A protein surface that mixes exposed aromatic rings with charges of both signs poses a chemical problem. A binder has to cover the nonpolar parts without stripping water from charged groups it cannot pair with. Such a surface occurs on the flagellar assembly factor FliW from Campylobacter concisus, and the binder considered here is an antibody Fv.

Target sequence: MIFSVKSPILGFEHIKTMELIELDKFFVKLASKDDETSFTMINPFALRSYEFDIPSYYEELMDIKESSQLRIYNIIVVALPLEKSTVNFVAPIVCNMDNMTLSQVVLDVTKYPQYGQAEMIENFIQK

Starting Fv: VH: QVQLVQSGAEVKKPGASVKVSCKAFGYTFTNFGMHWVRQAPGQGLEWVGWIKPDNGKTNYAQKFQGRVTMTRDTSISTAYMELSRLRSDDTAVYYCARDDGYLDFLLIWGQGTMVTVSS VL: DIQMTQSPSSVSASVGDRVTIACRASESILRLLNWYQQRPGKAPQLLIYAASNLDSGVPSRFSGSGSGTDFTLTINSLQPEDFATYYCQQFFTDPMTFGGGTKLEIK

Structure prediction before any mutation:
């Protein structure tokens, strides 16, 4: 699936087109069509309760409506073993499936103090 | 409005086949997976399998492997489930259900199709 | 296959009561569990996805919790429309499997 980037991934503002590649139910790859850059991302709903309001700036950029079909993923820094990988919960990737646009949405950390930018996957695994 | 409309009730003899249709309205048919779930009278829910309408890829529960075929016609936004070599324990309501496109939540359900298998 | 065990299989309760329904997975499914409500003669309807997230339009008297193997659905202050059968369902791996159901009956 190929997306137009409306608000860039921080530090990668040159990337305008990305391909989402499903790896499994938990992990996806987001690959740049403009260079060799790729990101590994996780489905946050596998790990935690994860809710936030999308700021109106991003809603306007992506033409998000109440009926819009959205996908939410979070970029990870891959580690070995995999449960030591860290998840960026403060800057989710929001995909609008209705028009194939995506943005990195930067959350207000004062509004969402429970979300960290580098939380280990193992912190959400329970016996 | 988003909805799934299924074909009408069927009565079949053991050894026959049945093909149930599920027509989608109000959304882009190829963006979401279509699942089939059945419920025998007075019993719980049992997953039969899914089809990805964009490419026709399927996955079936082991129990139905070799007897079930799921297909779709994207030109009319319709999914199909065919079950062959019917037995009396295949008597059930068969539901189609659309997922959310990435987490496999079954958000939108058809009204169900009763399939009765009796001699 | 992952087996889903619901308890109790039925419960009698009155309007205004609080009811808790349990669901246990045979192995860890993280948070990848849904809850459905099925009224008599109707298709199931999604209530809660990924253990604790209410579907759109679901009343706040419904809540879900748990992760790993043990999950609960709680209904606070039962209403007449809540008398139905409730199913949990794992979506961690195919085949997706459902619990046996919990029938909630008026006392």

Every structure and every effect described comes from computation, and none is confirmed by experiment. Residues are numbered sequentially along each chain, not by an antibody convention. Binder residues are labelled heavy or light, and all others belong to the target. Each mutant is made from, and compared with, the best design so far, called the baseline.

The first mutant carries light R31Q in CDR-L1, replacing a positive side chain with a neutral amide. The starting Fv cannot be placed reliably on the target, so the arginine has no assignable partners. The predicted effect is a looser hold. The mutant cannot be placed either, which leaves the result without a structural explanation, and the arginine stays.

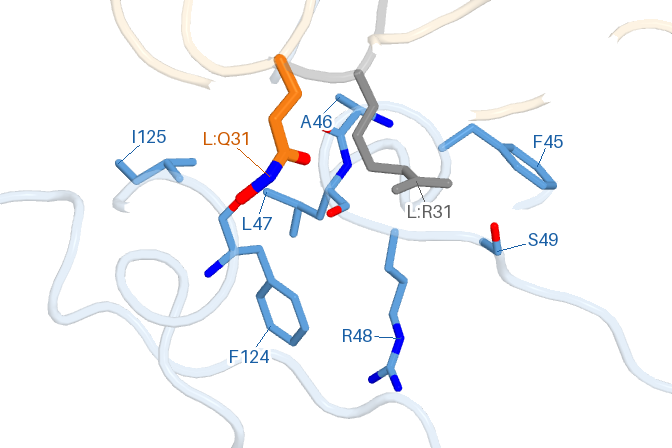
Light R31Q is shown near target A46, L47, R48 and S49, with the old side chain in gray, the new one in orange and target residues in blue. Each close-up shows one of several predicted models, with close polar atoms joined by dashes; the text counts only contacts that most of the models share.

Heavy Y102F removes the hydroxyl from a CDR-H3 tyrosine whose contacts are likewise undefined. The change is predicted to hurt binding and is dropped. Because the ring is preserved, the hydroxyl may be doing useful work, although there is no dependable pose to show how.

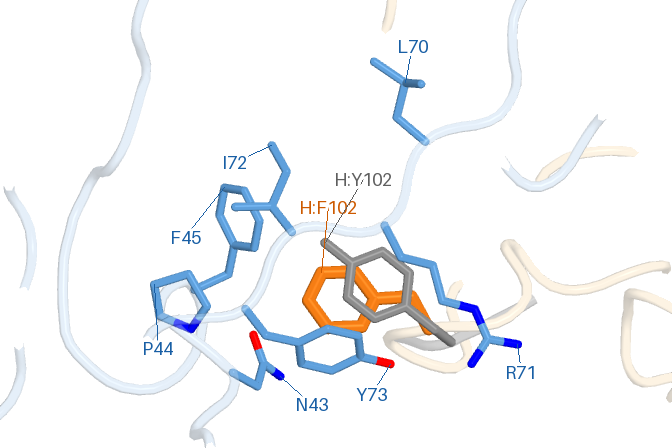
Heavy Y102F is shown with target N43, F45, R71, I72 and Y73.

Heavy G101D puts a carboxylate on the neighbouring CDR-H3 position, where glycine has no established contacts. In silico, this should raise affinity. The Fv now takes up a defined position, with heavy D101 forming a salt bridge to target R71 despite lying near the like charge of E22. The ion pair plausibly outweighs that repulsion, and replacing glycine may also restrain the loop. This mutant becomes the baseline.

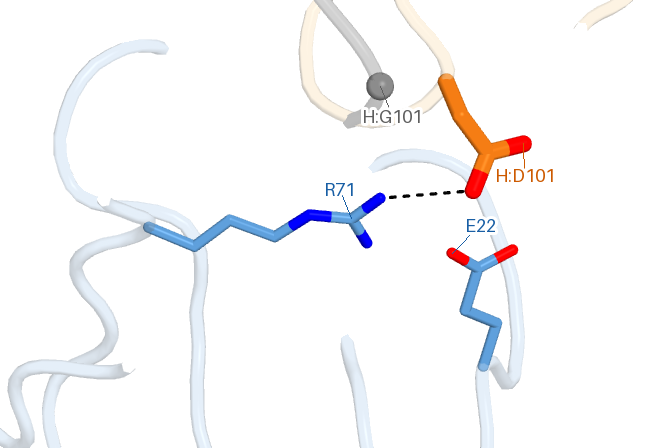
Heavy G101D is shown with target E22 and R71.

Heavy L103Y replaces a CDR-H3 leucine that rests against target F45. The modelled hold is probably looser, so the baseline stands. The tyrosine still meets F45, and heavy Y102 gains hydrogen bonds to N43, but light R31 loses contacts with L47, R48 and S49. A larger, more polar side chain may shift the Fv so that one loop gains at another's expense.

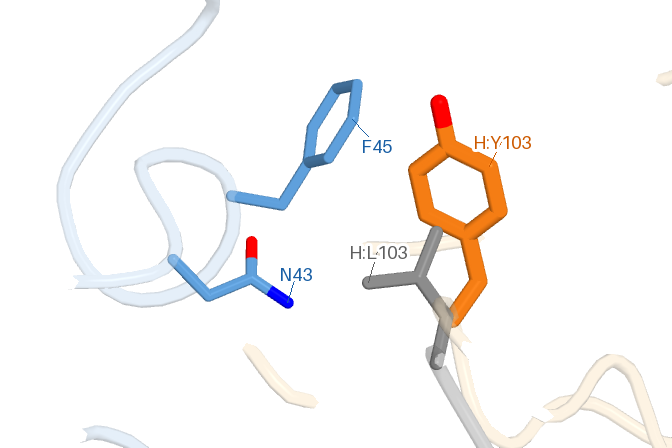
Heavy L103Y is shown with target N43 and F45.

Heavy D101A removes the carboxylate that pairs with target R71 and sits close to E22. By prediction, the change probably hurts binding. Alanine makes a backbone hydrogen bond to R71 and the pose remains defined, so the charge is not required for docking. It seems nonetheless to offer something a methyl group cannot, and aspartate is retained.

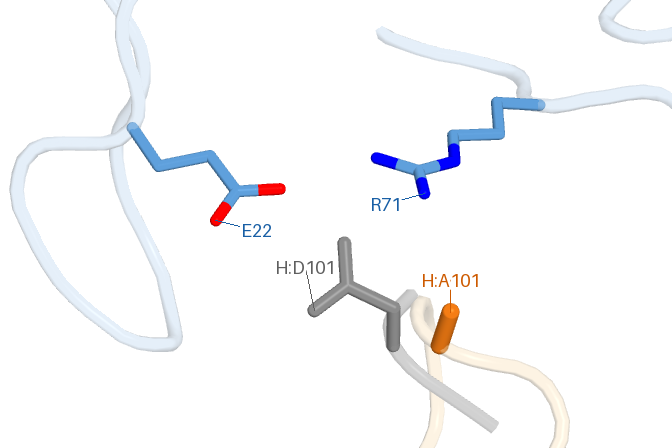
Heavy D101A is shown with target E22 and R71.

Heavy L103F + light F92L exchanges residue types between two nonpolar contacts: the leucine touches target F45, and the CDR-L3 phenylalanine touches F26. Computed affinity is probably lower, and the pair is set aside. Both new side chains keep the same partners, while heavy Y102 gains a hydrogen bond to N43 and light R31 moves its hydrogen bond from the R48 backbone to S49. This mutant alone cannot show which substitution is responsible.

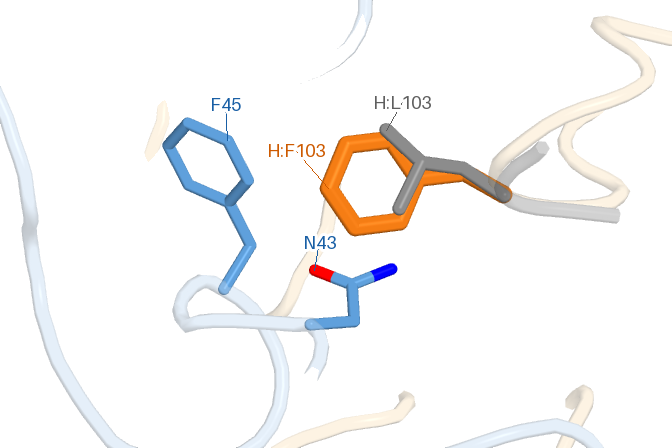
Heavy L103F, one substitution of the pair, is shown with target N43 and F45.

Heavy L103F by itself changes only the leucine lying on target F45. The predicted hold is neither tighter nor looser, and leucine stays. Phenylalanine keeps the F45 contact, and gains by heavy D101 and heavy Y102 appear to offset losses by light R31 and light N53. The probable penalty of the preceding pair therefore points to light F92L or to the combination. The comparison also suggests that tyrosine's difficulty at heavy 103 lies more in its hydroxyl than in its ring.

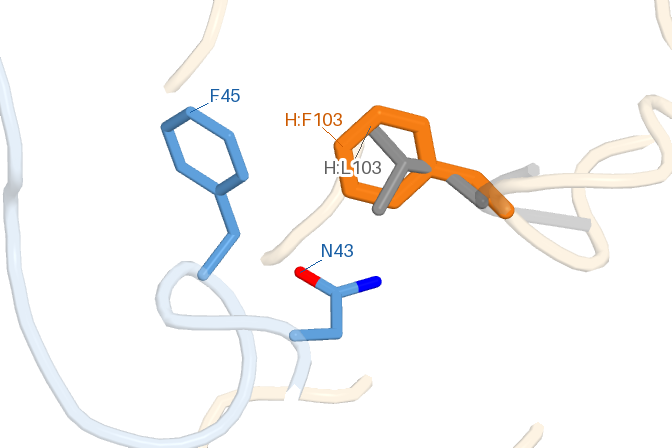
Heavy L103F is shown as a single substitution with target N43 and F45.

Light F92K + light D94Y alters two CDR-L3 residues, the phenylalanine against target F26 and an aspartate that only grazes K25. The change is predicted to be neutral for binding and is not kept. The lysine gives up F26 and scarcely reaches K25, whereas the tyrosine lies along K25 and hydrogen-bonds to it. Elsewhere, R71 loses its salt bridge with heavy D101 but gains a bond to the backbone of heavy D100. Gains and losses may simply cancel.

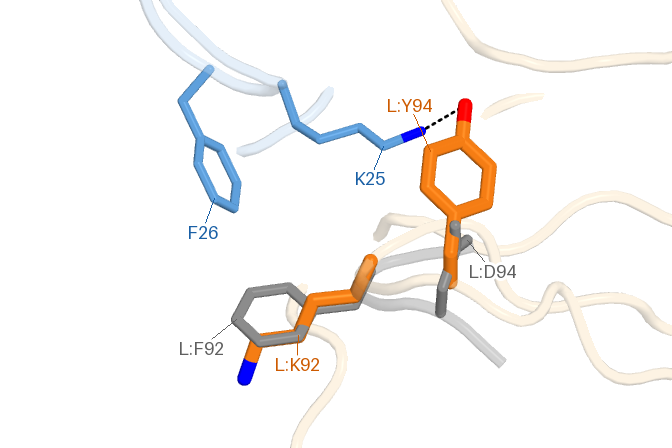
Light F92K + light D94Y is shown with target K25 and F26.

Light F92P replaces the same F26-contacting phenylalanine with a small, rigid ring. In silico, this should not appreciably alter affinity, and the baseline is unchanged. Proline still touches F26, so an aromatic side chain appears unnecessary here. Loss of size thus cannot readily explain the mutant containing light F92L, and the contacts leave that difference unresolved.

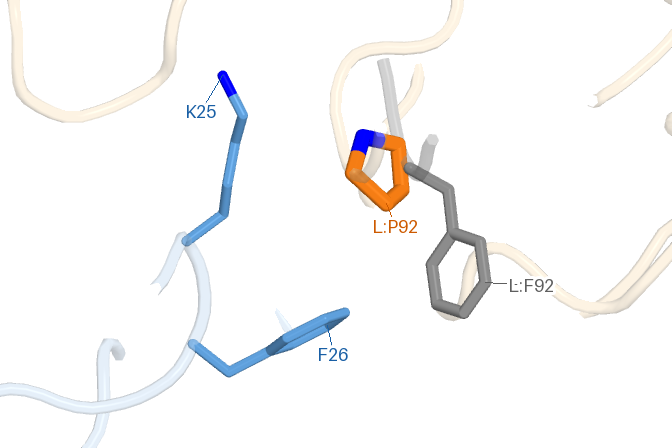
Light F92P is shown with target K25 and F26.

Light R31D reverses the charge of an arginine that lies across target A46, L47, R48 and S49, hydrogen-bonding to the backbones of A46 and R48. The predicted hold is far looser, and the mutant is discarded. No reliable pose remains. Aspartate is probably too short to cover this stretch, and its side chain cannot donate a hydrogen bond. Since neutral glutamine also fares worse than arginine, repulsion is unlikely to be the whole explanation.

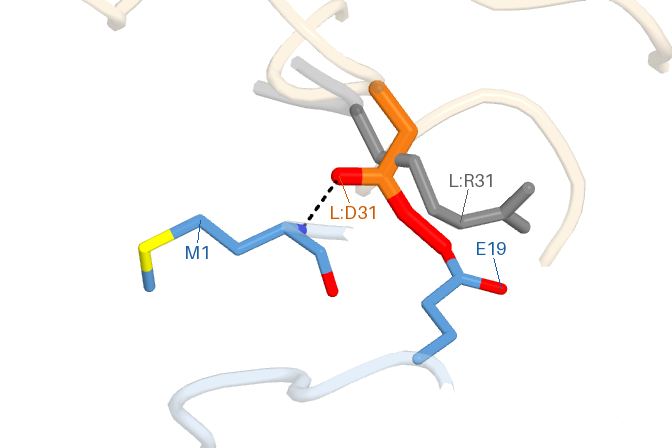
Light R31D is shown with target M1 and E19, the old binder being superimposed on the new pose.

Heavy N31R lengthens a CDR-H1 residue that makes no persistent contact with the target. The change is predicted to help binding slightly. Arginine hydrogen-bonds to target Q69, presumably because it spans a gap that asparagine cannot. Heavy D101 adds a backbone bond to R71 and heavy Y102 settles against I72, although light R31 loses some contact with R48 and S49. The substitution joins the baseline.

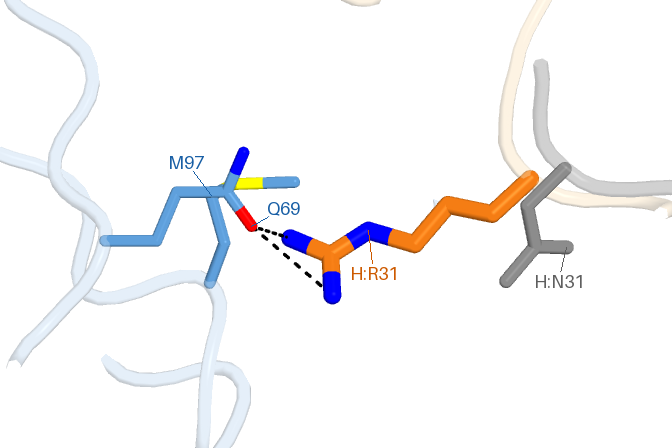
Heavy N31R is shown with target Q69 and M97.

Heavy Y102W + light R31L changes one residue in each chain. The tyrosine sits among target N43, F45, R71, I72 and Y73 and hydrogen-bonds to the I72 backbone, while the arginine runs along A46 to R48 and bonds to S49. In silico, the pair should lower affinity greatly, and it is dropped. The Fv no longer has a well-defined position. Tryptophan may fit poorly where tyrosine sits, and leucine lacks arginine's reach and polar tip. Both ideas agree with the earlier single mutants, but the two effects cannot be separated here.

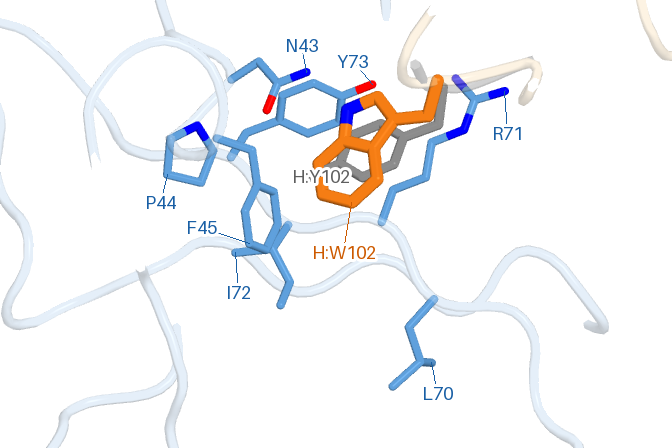
Heavy Y102W, one substitution of the pair, is shown with target N43, F45, R71, I72 and Y73.

Light L30R + light F91V replaces a CDR-L1 leucine touching target F26 and I125 and a CDR-L3 phenylalanine whose backbone bonds to K25. The modelled hold is slightly tighter, and both substitutions enter the baseline. Arginine keeps F26 but loses I125, and valine preserves the K25 bond, as a main-chain interaction allows. Heavy Y102 also loses its packing against N43, so the contacts do not account for the gain.

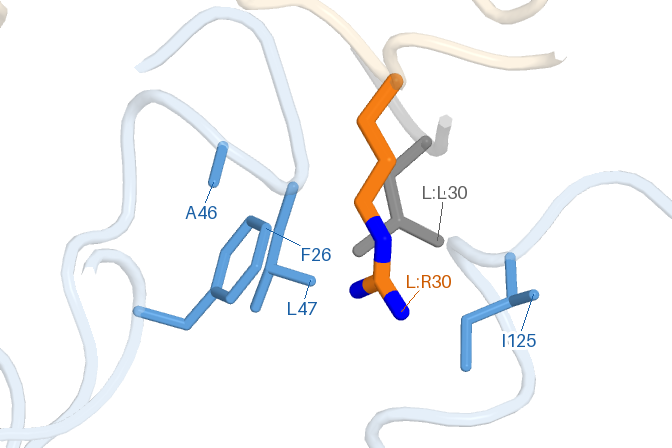
Light L30R, one substitution of the pair, is shown with target F26, A46, L47 and I125.

Heavy D104G + light R30L removes a CDR-H3 aspartate that forms a salt bridge with target K25, and restores leucine in place of the arginine on F26. The change is predicted to help binding and is kept. Glycine makes no lasting contact, leucine again covers both F26 and I125, and heavy Y102 gains packing and a backbone hydrogen bond with N43. Better nonpolar contact, a more adaptable loop, or both may outweigh the lost ion pair, but neither substitution can be credited alone.

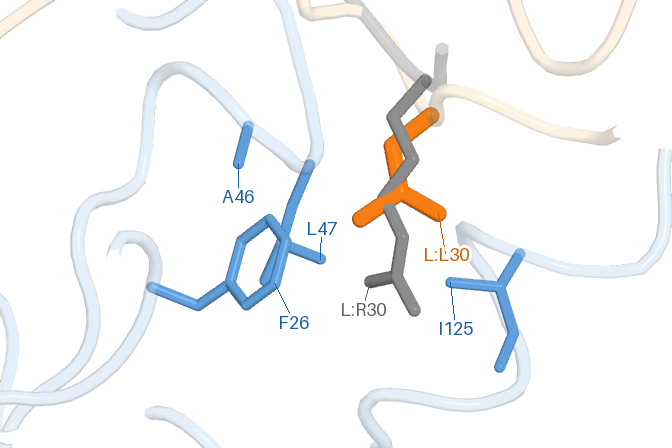
Light R30L, one substitution of the pair, is shown with target F26, A46, L47 and I125.

This mutant is the best of the series and differs from the start by heavy N31R + heavy G101D + heavy D104G + light F91V. Its predicted binding is far better than that of the starting Fv, although confidence in the modelled interface is only moderate.

Final Fv: VH: QVQLVQSGAEVKKPGASVKVSCKAFGYTFTRFGMHWVRQAPGQGLEWVGWIKPDNGKTNYAQKFQGRVTMTRDTSISTAYMELSRLRSDDTAVYYCARDDDYLGFLLIWGQGTMVTVSS VL: DIQMTQSPSSVSASVGDRVTIACRASESILRLLNWYQQRPGKAPQLLIYAASNLDSGVPSRFSGSGSGTDFTLTINSLQPEDFATYYCQQVFTDPMTFGGGTKLEIK

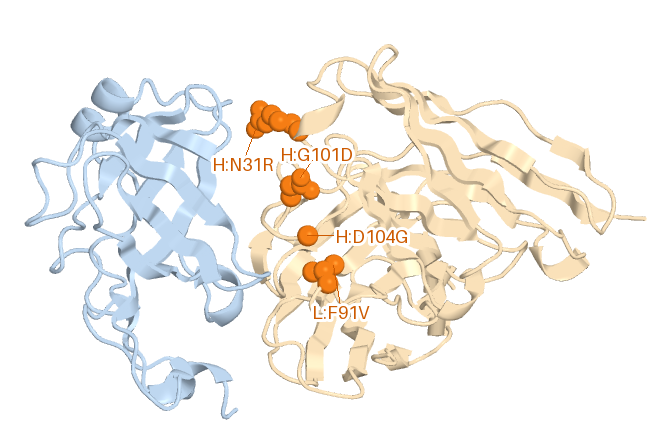
The whole final complex is shown with the target in pale blue, the binder in pale orange and the side chains that differ from the start as orange spheres.

For this face of FliW, the predictions favor an interface carried mainly by CDR-H3 and CDR-L1. They prefer tyrosine at heavy 102, where it contacts N43, F45 and R71 to Y73 while bonding to the target backbone, and arginine at light 31, stretched along A46 to R48. Aspartate is the best residue tried at heavy 101, beside R71, though the contact that persists in the final model is through its backbone. Leucine or phenylalanine at heavy 103 suits F45, while light L30, light L32 and the more tolerant light 92 position supply nonpolar cover for F26. At the margin, arginine at heavy 31 adds a little, and K25 can be met by the backbone of light 91 without a salt bridge from heavy 104.

The predictions argue against shortening light R31, above all to an acidic residue, and against exchanging heavy Y102 for another aromatic. They also disfavor glycine at heavy 101 and, less certainly, alanine there or tyrosine at heavy 103.